# Designing a minibinder for orotate phosphoribosyltransferase

Target, orotate phosphoribosyltransferase: MPVNPEYRSRLLELIRREAVRLGEVKLSKGSTSPYYIDCRMVTTHPEGAFLLGEVILDMLEGMAVDAIGGPTLGADPIVGAVCYASYCRNRPLPGFIVRKAAKEHGLQKMIEGHLRPGANVVVVEDVLTTGGSVLEAIGEIVKAGGKVVQIIGIVDRLQGARERFEAAGHRFTPIFTKTDLGLQ

Starting binder: VPYPDRNSPAGRALRARMYREFDEAMARYRARARESDDPDGGSVELTPEDERILAAFFAYEDEFN

Predicted starting complex, target first:
């Protein structure tokens, strides 16, 4: 089934209003950017969480998916929103989180939550640039026996992530690109 | 060329090398991300050599999952 077009349109509007900052934006280390995209302003927004849960579940319709997860922290609220929406649809989809932390005291748990060996998984992330953080998370997922069937990003900034995911053998579908947001 | 049996000594050595090379490539990526002006390091590119290492790792894991 196609994505609900009203929900997709409302999500685009919310991202443009809440997540996008135009003009010279100072980055944490002092350089500047002509814009900044903070999708957490949407993923932690009540309407944003609702729309993301519905839109992503529509995108997954007809796919054999056992779990949804992604790298902390960008993925965390997305996973929560989809988990909640999946229960409301009576087709539950459990979630997991991929840590970035090094091991302590011999513990080797990079995956938090619900991931079984052999599971078909969807990987989510809020903003895609080069894709390195997602590829790192996918490495931990496959080490744990997960099989990545789809990568979904909220916004693709068109900085090479698609090409890297495809070169690594992974299918990627962004909800929006920076072009959809009116950005260059 | 087929991969050796996963439970053989040669197969175990190959797996160890694939995992080590993946971890080393990601460590290099994270180091460059820490030097980047992007707070998430998301604009930092993998080098072509590290991209080949990741592609080989994922091809290896796909064979055995």
């Amino acid at each position: 089934m196609p994505v609900n077009p009203e929900y997709r349109s409302r999500l685009l509007e919310l991202i443009r209003r809440e997540a996008v900052r135009l003009g010279e934006v100072k980055l944490s280390k002092g350089s500047t950017s002509p814009y900044y995209i903070d999708c957490r302003m949407v993923t932690t927004h009540p309407e944003g969480a609702f729309l993301l849960g519905e839109v992503i579940l529509d995108m997954l319709e007809g796919m054999a998916v056992d779990a949804i997860g992604g790298p902390t922290l960008g993925a965390d609220p997305i996973v929560g929103a989809v988990c909640y929406a999946s229960y409301c649809r009576n087709r539950p989809l459990p979630g997991f989180i991929v840590r970035k932390a090094a091991k302590e005291h011999g513990l080797q748990k990079m995956i938090e939550g619900h991931l079984r060996p052999g599971a078909n998984v969807v990987v989510v992330e809020d903003v895609l640039t080069t894709g390195g953080s997602v590829l790192e998370a996918i490495g931990e997922i496959v080490k744990a026996g997960g099989k990545v069937v789809q990568i979904i990003g909220i916004v693709d900034r068109l900085q090479g992530a698609r090409e890297r995911f495809e070169a690594a053998g992974h299918r990627f579908t962004p909800i929006f690109t920076k072009t959809d947001l009116g950005l260059q | 060329v087929p991969y050796p049996d996963r439970n053989s000594p040669a197969g175990r050595a190959l797996r160890a090398r694939m995992y080590r090379e993946f971890d080393e490539a990601m460590a290099r990526y994270r180091a460059r991300a820490r030097e980047s002006d992007d707070p998430d390091g998301g604009s930092v590119e993998l080098t072509p050599e590290d991209e080949r290492i990741l592609a080989a790792f994922f091809a290896y894991e796909d064979e055995f999952n």

Nothing here was measured: every structure and outcome is a computer prediction.

1. The first mutant carried D37H. In the binder's loop, D37 packed against target L27 and K29 and hydrogen-bonded to the K29 backbone and to both the backbone and side chain of S31. Predicted affinity was much lower, and no reliable binding pose emerged. A histidine ring probably could not replace a compact carboxylate accepting several hydrogen bonds at once.

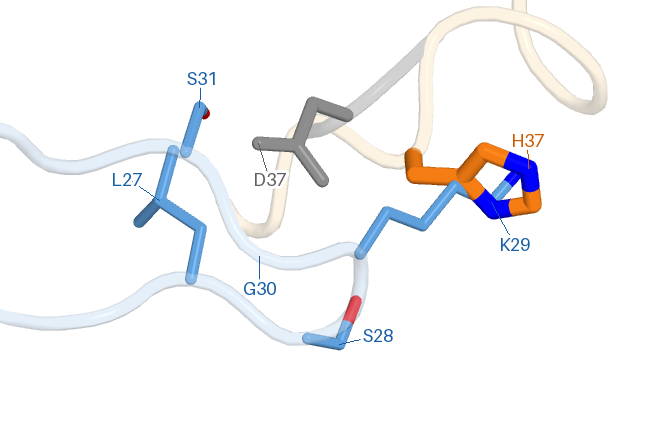
D37H laid over the earlier pose near target L27 to S31, with the old side chain gray, the new one orange and the target blue. These views use one predicted model apiece and draw its polar contacts as dashes; the discussion ignores those that don't recur across predictions.

2. F22W enlarged a ring in the binder's first helix that lay against target E136, G139 and K143. This sharply lowered predicted affinity and left the pose uncertain. Glycine lets a ring sit close to a helix, and the fit there may have been too snug for tryptophan.

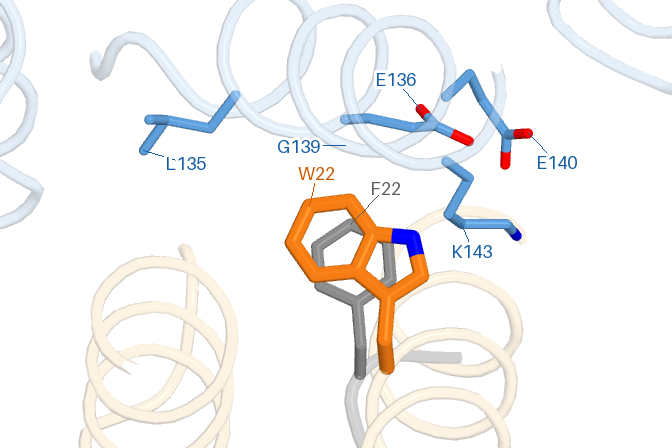
F22W beside target E136, G139 and K143.

3. Next came Y29I, E51Q and F57S. Binder Y29 rested on target G132, while in the second helix E51 formed a salt bridge with target R164 and F57 packed on K143. Predicted affinity fell far below that of the starting design, with no dependable pose. Losing aromatic surface on both helices was a plausible cause, but the replacements could not be judged separately.

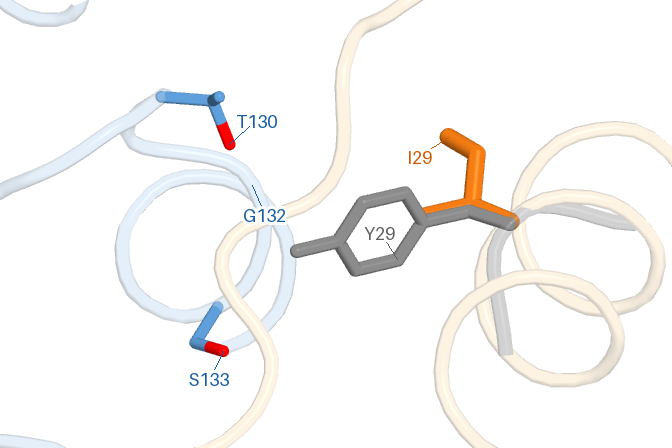
Y29I laid over the earlier pose near target T130, G132 and S133.

4. This mutant combined R34E, D40E and F58Y. The backbone of R34 hydrogen-bonded to target K29, D40 had no steady partner, and F58 packed on target I138, G139 and A168. Predicted affinity was lower, and the binder could not be placed with confidence. Tyrosine's hydroxyl may have suited that nonpolar patch poorly, though either other replacement could have contributed.

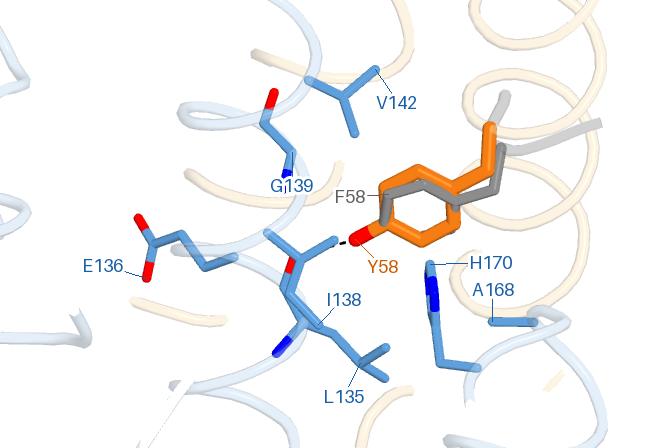
F58Y among target I138, G139, V142 and A168.

5. D40N altered the same uncommitted loop position, and L54K replaced a second-helix leucine that touched target L135. The pair gave much lower predicted affinity and no trustworthy pose. L54K was the likelier culprit, since burying a charge against leucine is costly, but it was not tested alone.

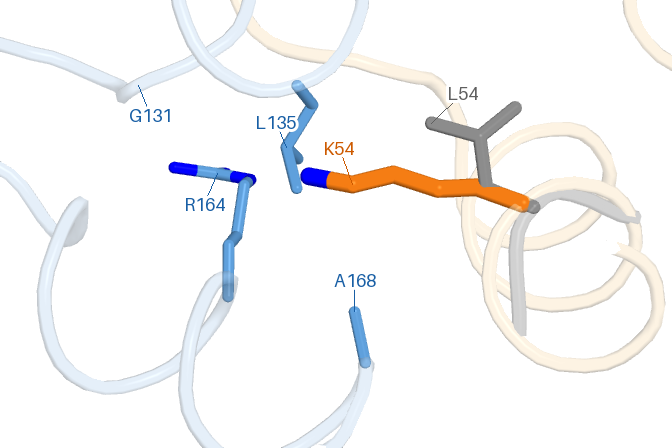
L54K laid over the earlier pose near target L135, R164 and A168.

6. F22E revisited the ring lying on target E136, G139 and K143, while E45V replaced a loop glutamate salt-bridged to target R164. Predicted affinity dropped steeply, and no convincing pose remained. Glutamate at 22 removed a flat packing surface and may have been repelled by E136, although the effect of E45V was not separated out.

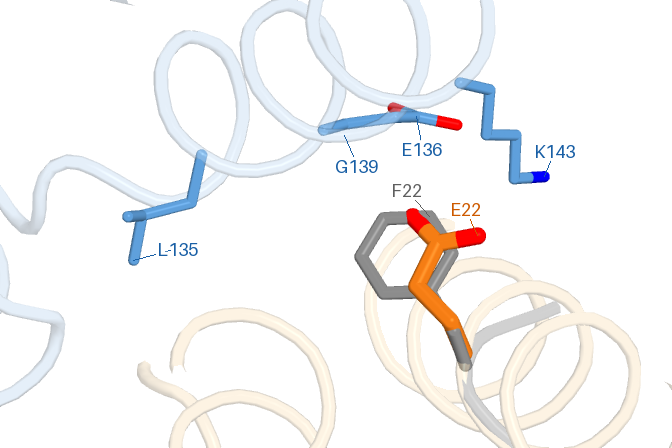
F22E laid over the earlier pose near target E136, G139 and K143.

7. Y29F removed the hydroxyl from the ring on target G132, and E45P replaced the loop's salt-bridge partner for target R164. Predicted affinity was higher, making this the best design so far. F29 still packed on G132, P45 only grazed target T130 and R164, and binder F57 gained contact with target G139. The salt bridge from position 45 was apparently expendable. Proline may have stiffened the loop, but either replacement could explain the gain.

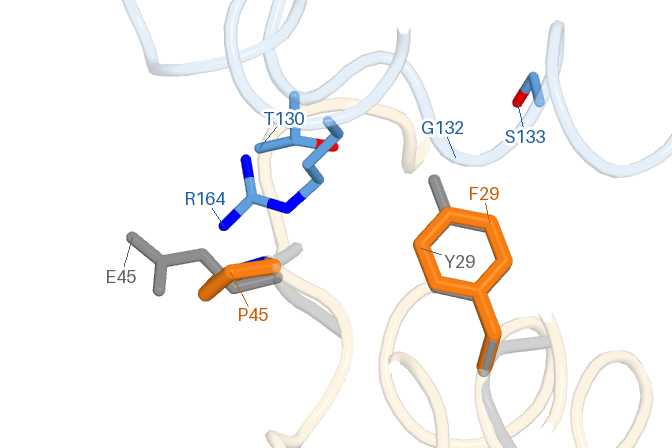
Y29F and E45P with target T130, G132, S133 and R164.

8. With F29 and P45 in place, M26A, L54A and F58L trimmed the binder's hydrophobic face. M26 had touched target E136, L54 had touched L135, and F58 had covered I138, G139 and A168. The result was far lower predicted affinity, without a reliable pose. Shrinking these side chains together probably left gaps against the target.

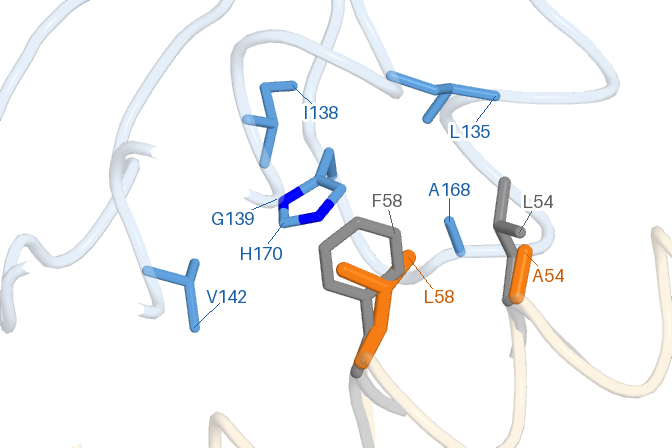
F58L and L54A laid over the earlier pose near target L135, I138, G139 and A168.

9. S43W replaced a loop serine that only brushed target T129, T130 and Q159. Predicted affinity was much lower, and the pose became uncertain. Light contact does not guarantee spare room: the bulky ring may have crowded the target or distorted the loop, whose neighbouring backbone hydrogen-bonded to those threonines.

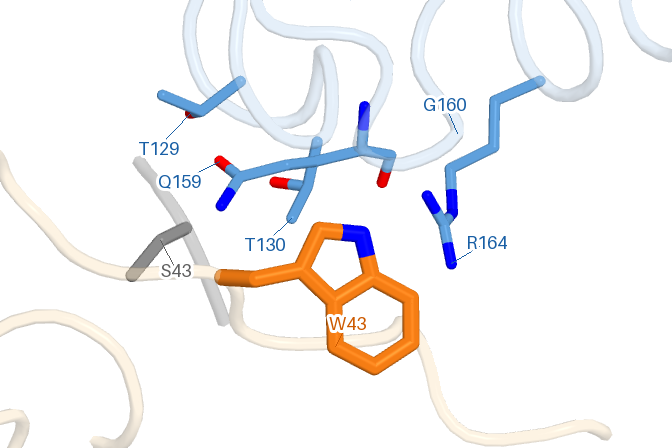
S43W laid over the earlier pose near target T129, T130 and Q159.

10. F29Q and D37G changed the ring on target G132 and the aspartate hydrogen-bonded to target K29 and S31. Together they lowered predicted affinity greatly, leaving no credible pose. Glycine has no side chain to make those bonds, so the result agreed with D37H, though losing the ring may also have mattered.

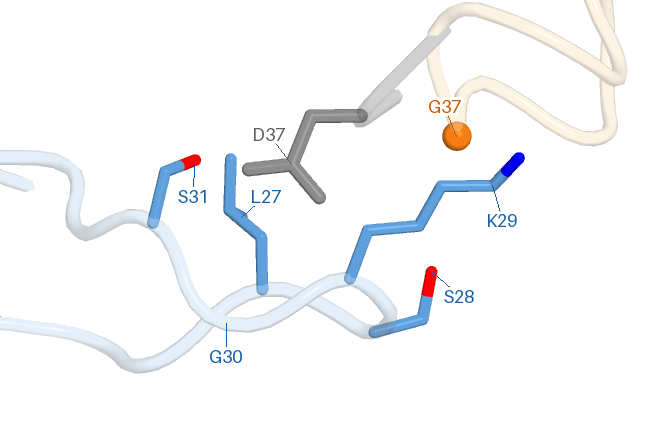
D37G laid over the earlier pose near target L27, K29 and S31.

11. G42D added a side chain to a loop residue that met target T129 and T130 through backbone hydrogen bonds. Predicted affinity rose, and the mutant became the best design so far. D42 kept those bonds and added others to target T129, S133 and the backbone of G132 and S133, while binder R34 lost its bond to target K29. Hydroxyls and backbone NH groups at the start of a helix form a natural site for a negative charge, which likely explained the improvement.

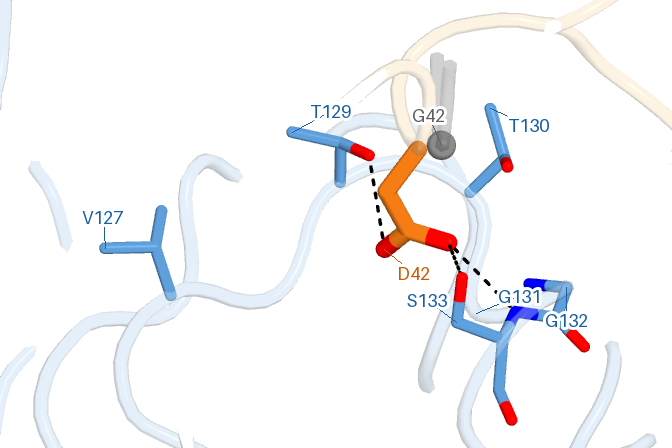
G42D with target T129, T130, G132 and S133.

12. On the design now carrying D42, L46E replaced a loop leucine that barely reached target L135. Predicted affinity was lower. E46 formed a salt bridge with target R164, but binder L54 lost contact with target L135, and binder F22 with target K143. The leucine may have supported nearby hydrophobic packing that was worth more than the new ion pair.

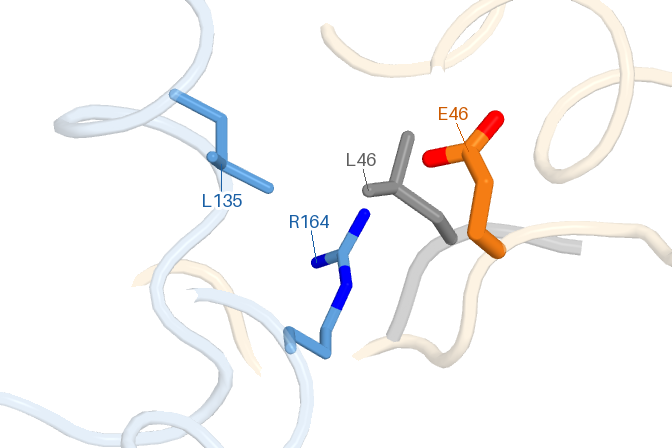
L46E between target L135 and R164.

13. Y19Q, R30W and E51Y came together. In the first helix, Y19 packed on target K143 and R30 was salt-bridged to E136; E51 paired with target R164. Predicted affinity fell a long way. Q19 still touched K143, W30 spread over target K100, A102, S133 and E136, and Y51 hydrogen-bonded to the R164 backbone. However, both salt bridges disappeared, as did binder D37's bonds to target S31. Disturbing that loop anchor may have outweighed the new contacts, though no single replacement could be blamed.

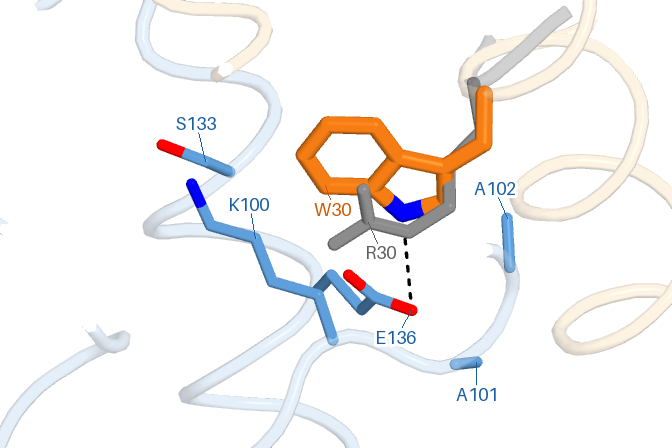
R30W with target K100, A102, S133 and E136.

14. M26F put a ring in place of the first-helix methionine lying on target E136. This mutant had lower predicted affinity. F26 reached target L135 as well as E136, and binder D42 packed on target T129, but binder R30 no longer packed against E136. A rigid ring may have fitted less comfortably than flexible methionine.

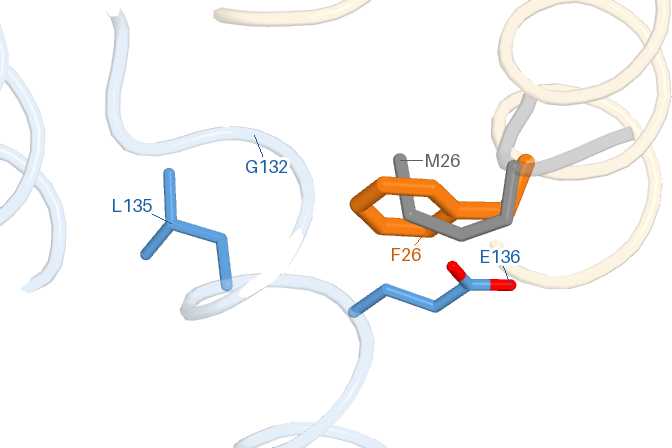
M26F near target G132, L135 and E136.

15. Y19W, F29W and A55V enlarged the rings on target K143 and G132, along with a second-helix alanine that had no steady target contact. With higher predicted affinity, this became the best design so far. W19 stayed on K143, W29 covered both G132 and S133, and V55 reached target A167. Binder D37 gained a bond to the target's G30 backbone, while binder F22, R30 and S43 each lost some contact. Broader packing over small target residues probably helped, but the credit could not be divided.

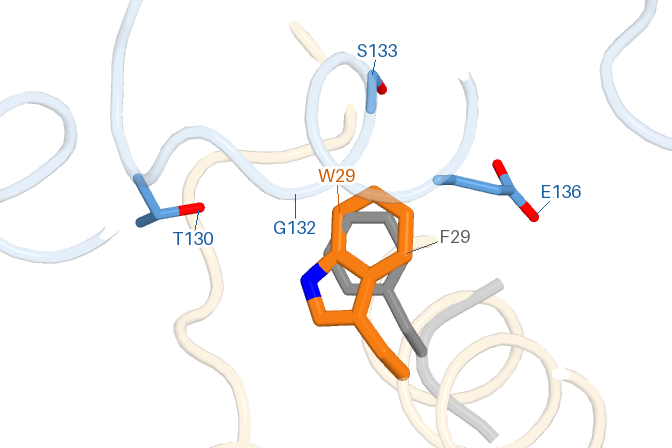
F29W with target T130, G132, S133 and E136.

16. With those replacements retained, V44I lengthened a loop residue whose backbone hydrogen-bonded to target T130. Predicted affinity was essentially unchanged, so valine stayed. I44 kept the bond, as expected for a contact made by the backbone. New bonds from binder R30 to target S133 and binder N65 to target K147 brought no evident benefit.

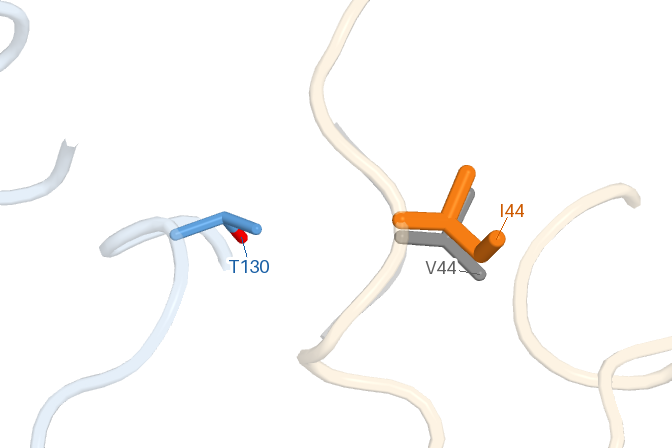
V44I beside target T130.

17. S43D returned to the serine skimming target T129, T130 and Q159. It made little difference to predicted affinity and was not kept. D43 only grazed the threonines; binder R34 and E35 gained backbone bonds to target K29, while binder P45 lost its packing on T130. Given the tryptophan result, this position seemed to tolerate small polar residues better than bulk.

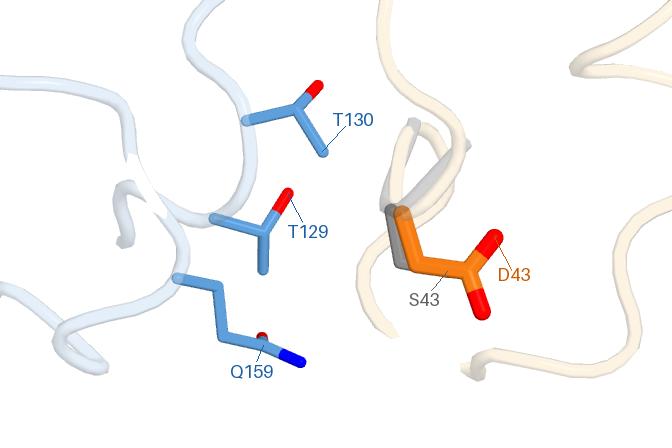
S43D near target T129, T130 and Q159.

18. S43D and V44I, both beside target T130, were joined by E51F, which replaced the glutamate paired with target R164. Predicted affinity stayed about level with the best design so far, which was retained. F51 packed on target R164 and A167, but binder V55 lost A167 and binder D37 lost its bonds to the target's G30 and S31 backbone. Packing may have compensated for the missing salt bridge, which did not appear essential.

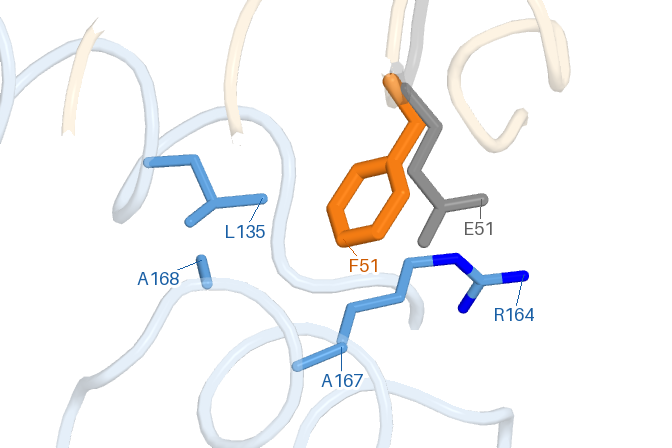
E51F with target L135, R164, A167 and A168.

The best design overall was mutant 15, carrying Y19W, F29W (originally tyrosine), G42D, E45P and A55V. Its modelled interface was confident, and its predicted affinity was much higher than at the start.

Final binder: VPYPDRNSPAGRALRARMWREFDEAMARWRARARESDDPDGDSVPLTPEDERILVAFFAYEDEFN

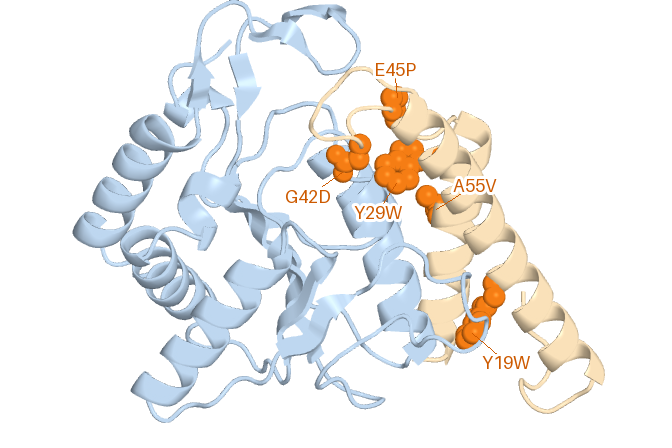
The whole final complex, with the target pale blue, the binder pale orange and side chains that differ from the start as orange spheres.

For this target, the predictions favored a binder loop anchored by aspartates: D37 against target K29 to S31, and D42 against target T129, G132 and S133. Between them and the second helix, a small polar residue suited position 43, valine or isoleucine served at 44, proline was accepted at 45, and leucine did better than glutamate at 46.

Along the target helix from G132 to K143, the predictions favored aromatic and hydrophobic cover. The best combination had tryptophan at binder positions 19 and 29, phenylalanine at 22, 57 and 58, methionine at 26 and leucine at 54, with V55 reaching target A167. Several of these preferences rested only on combined replacements. Binder D23 and R30 kept salt bridges to target K143 and E136, whereas those to R164 looked replaceable.

The predictions argued against replacing D37, adding bulky rings at 22, 26 or 43, shrinking or charging the hydrophobic face, and trading packing for an extra salt bridge.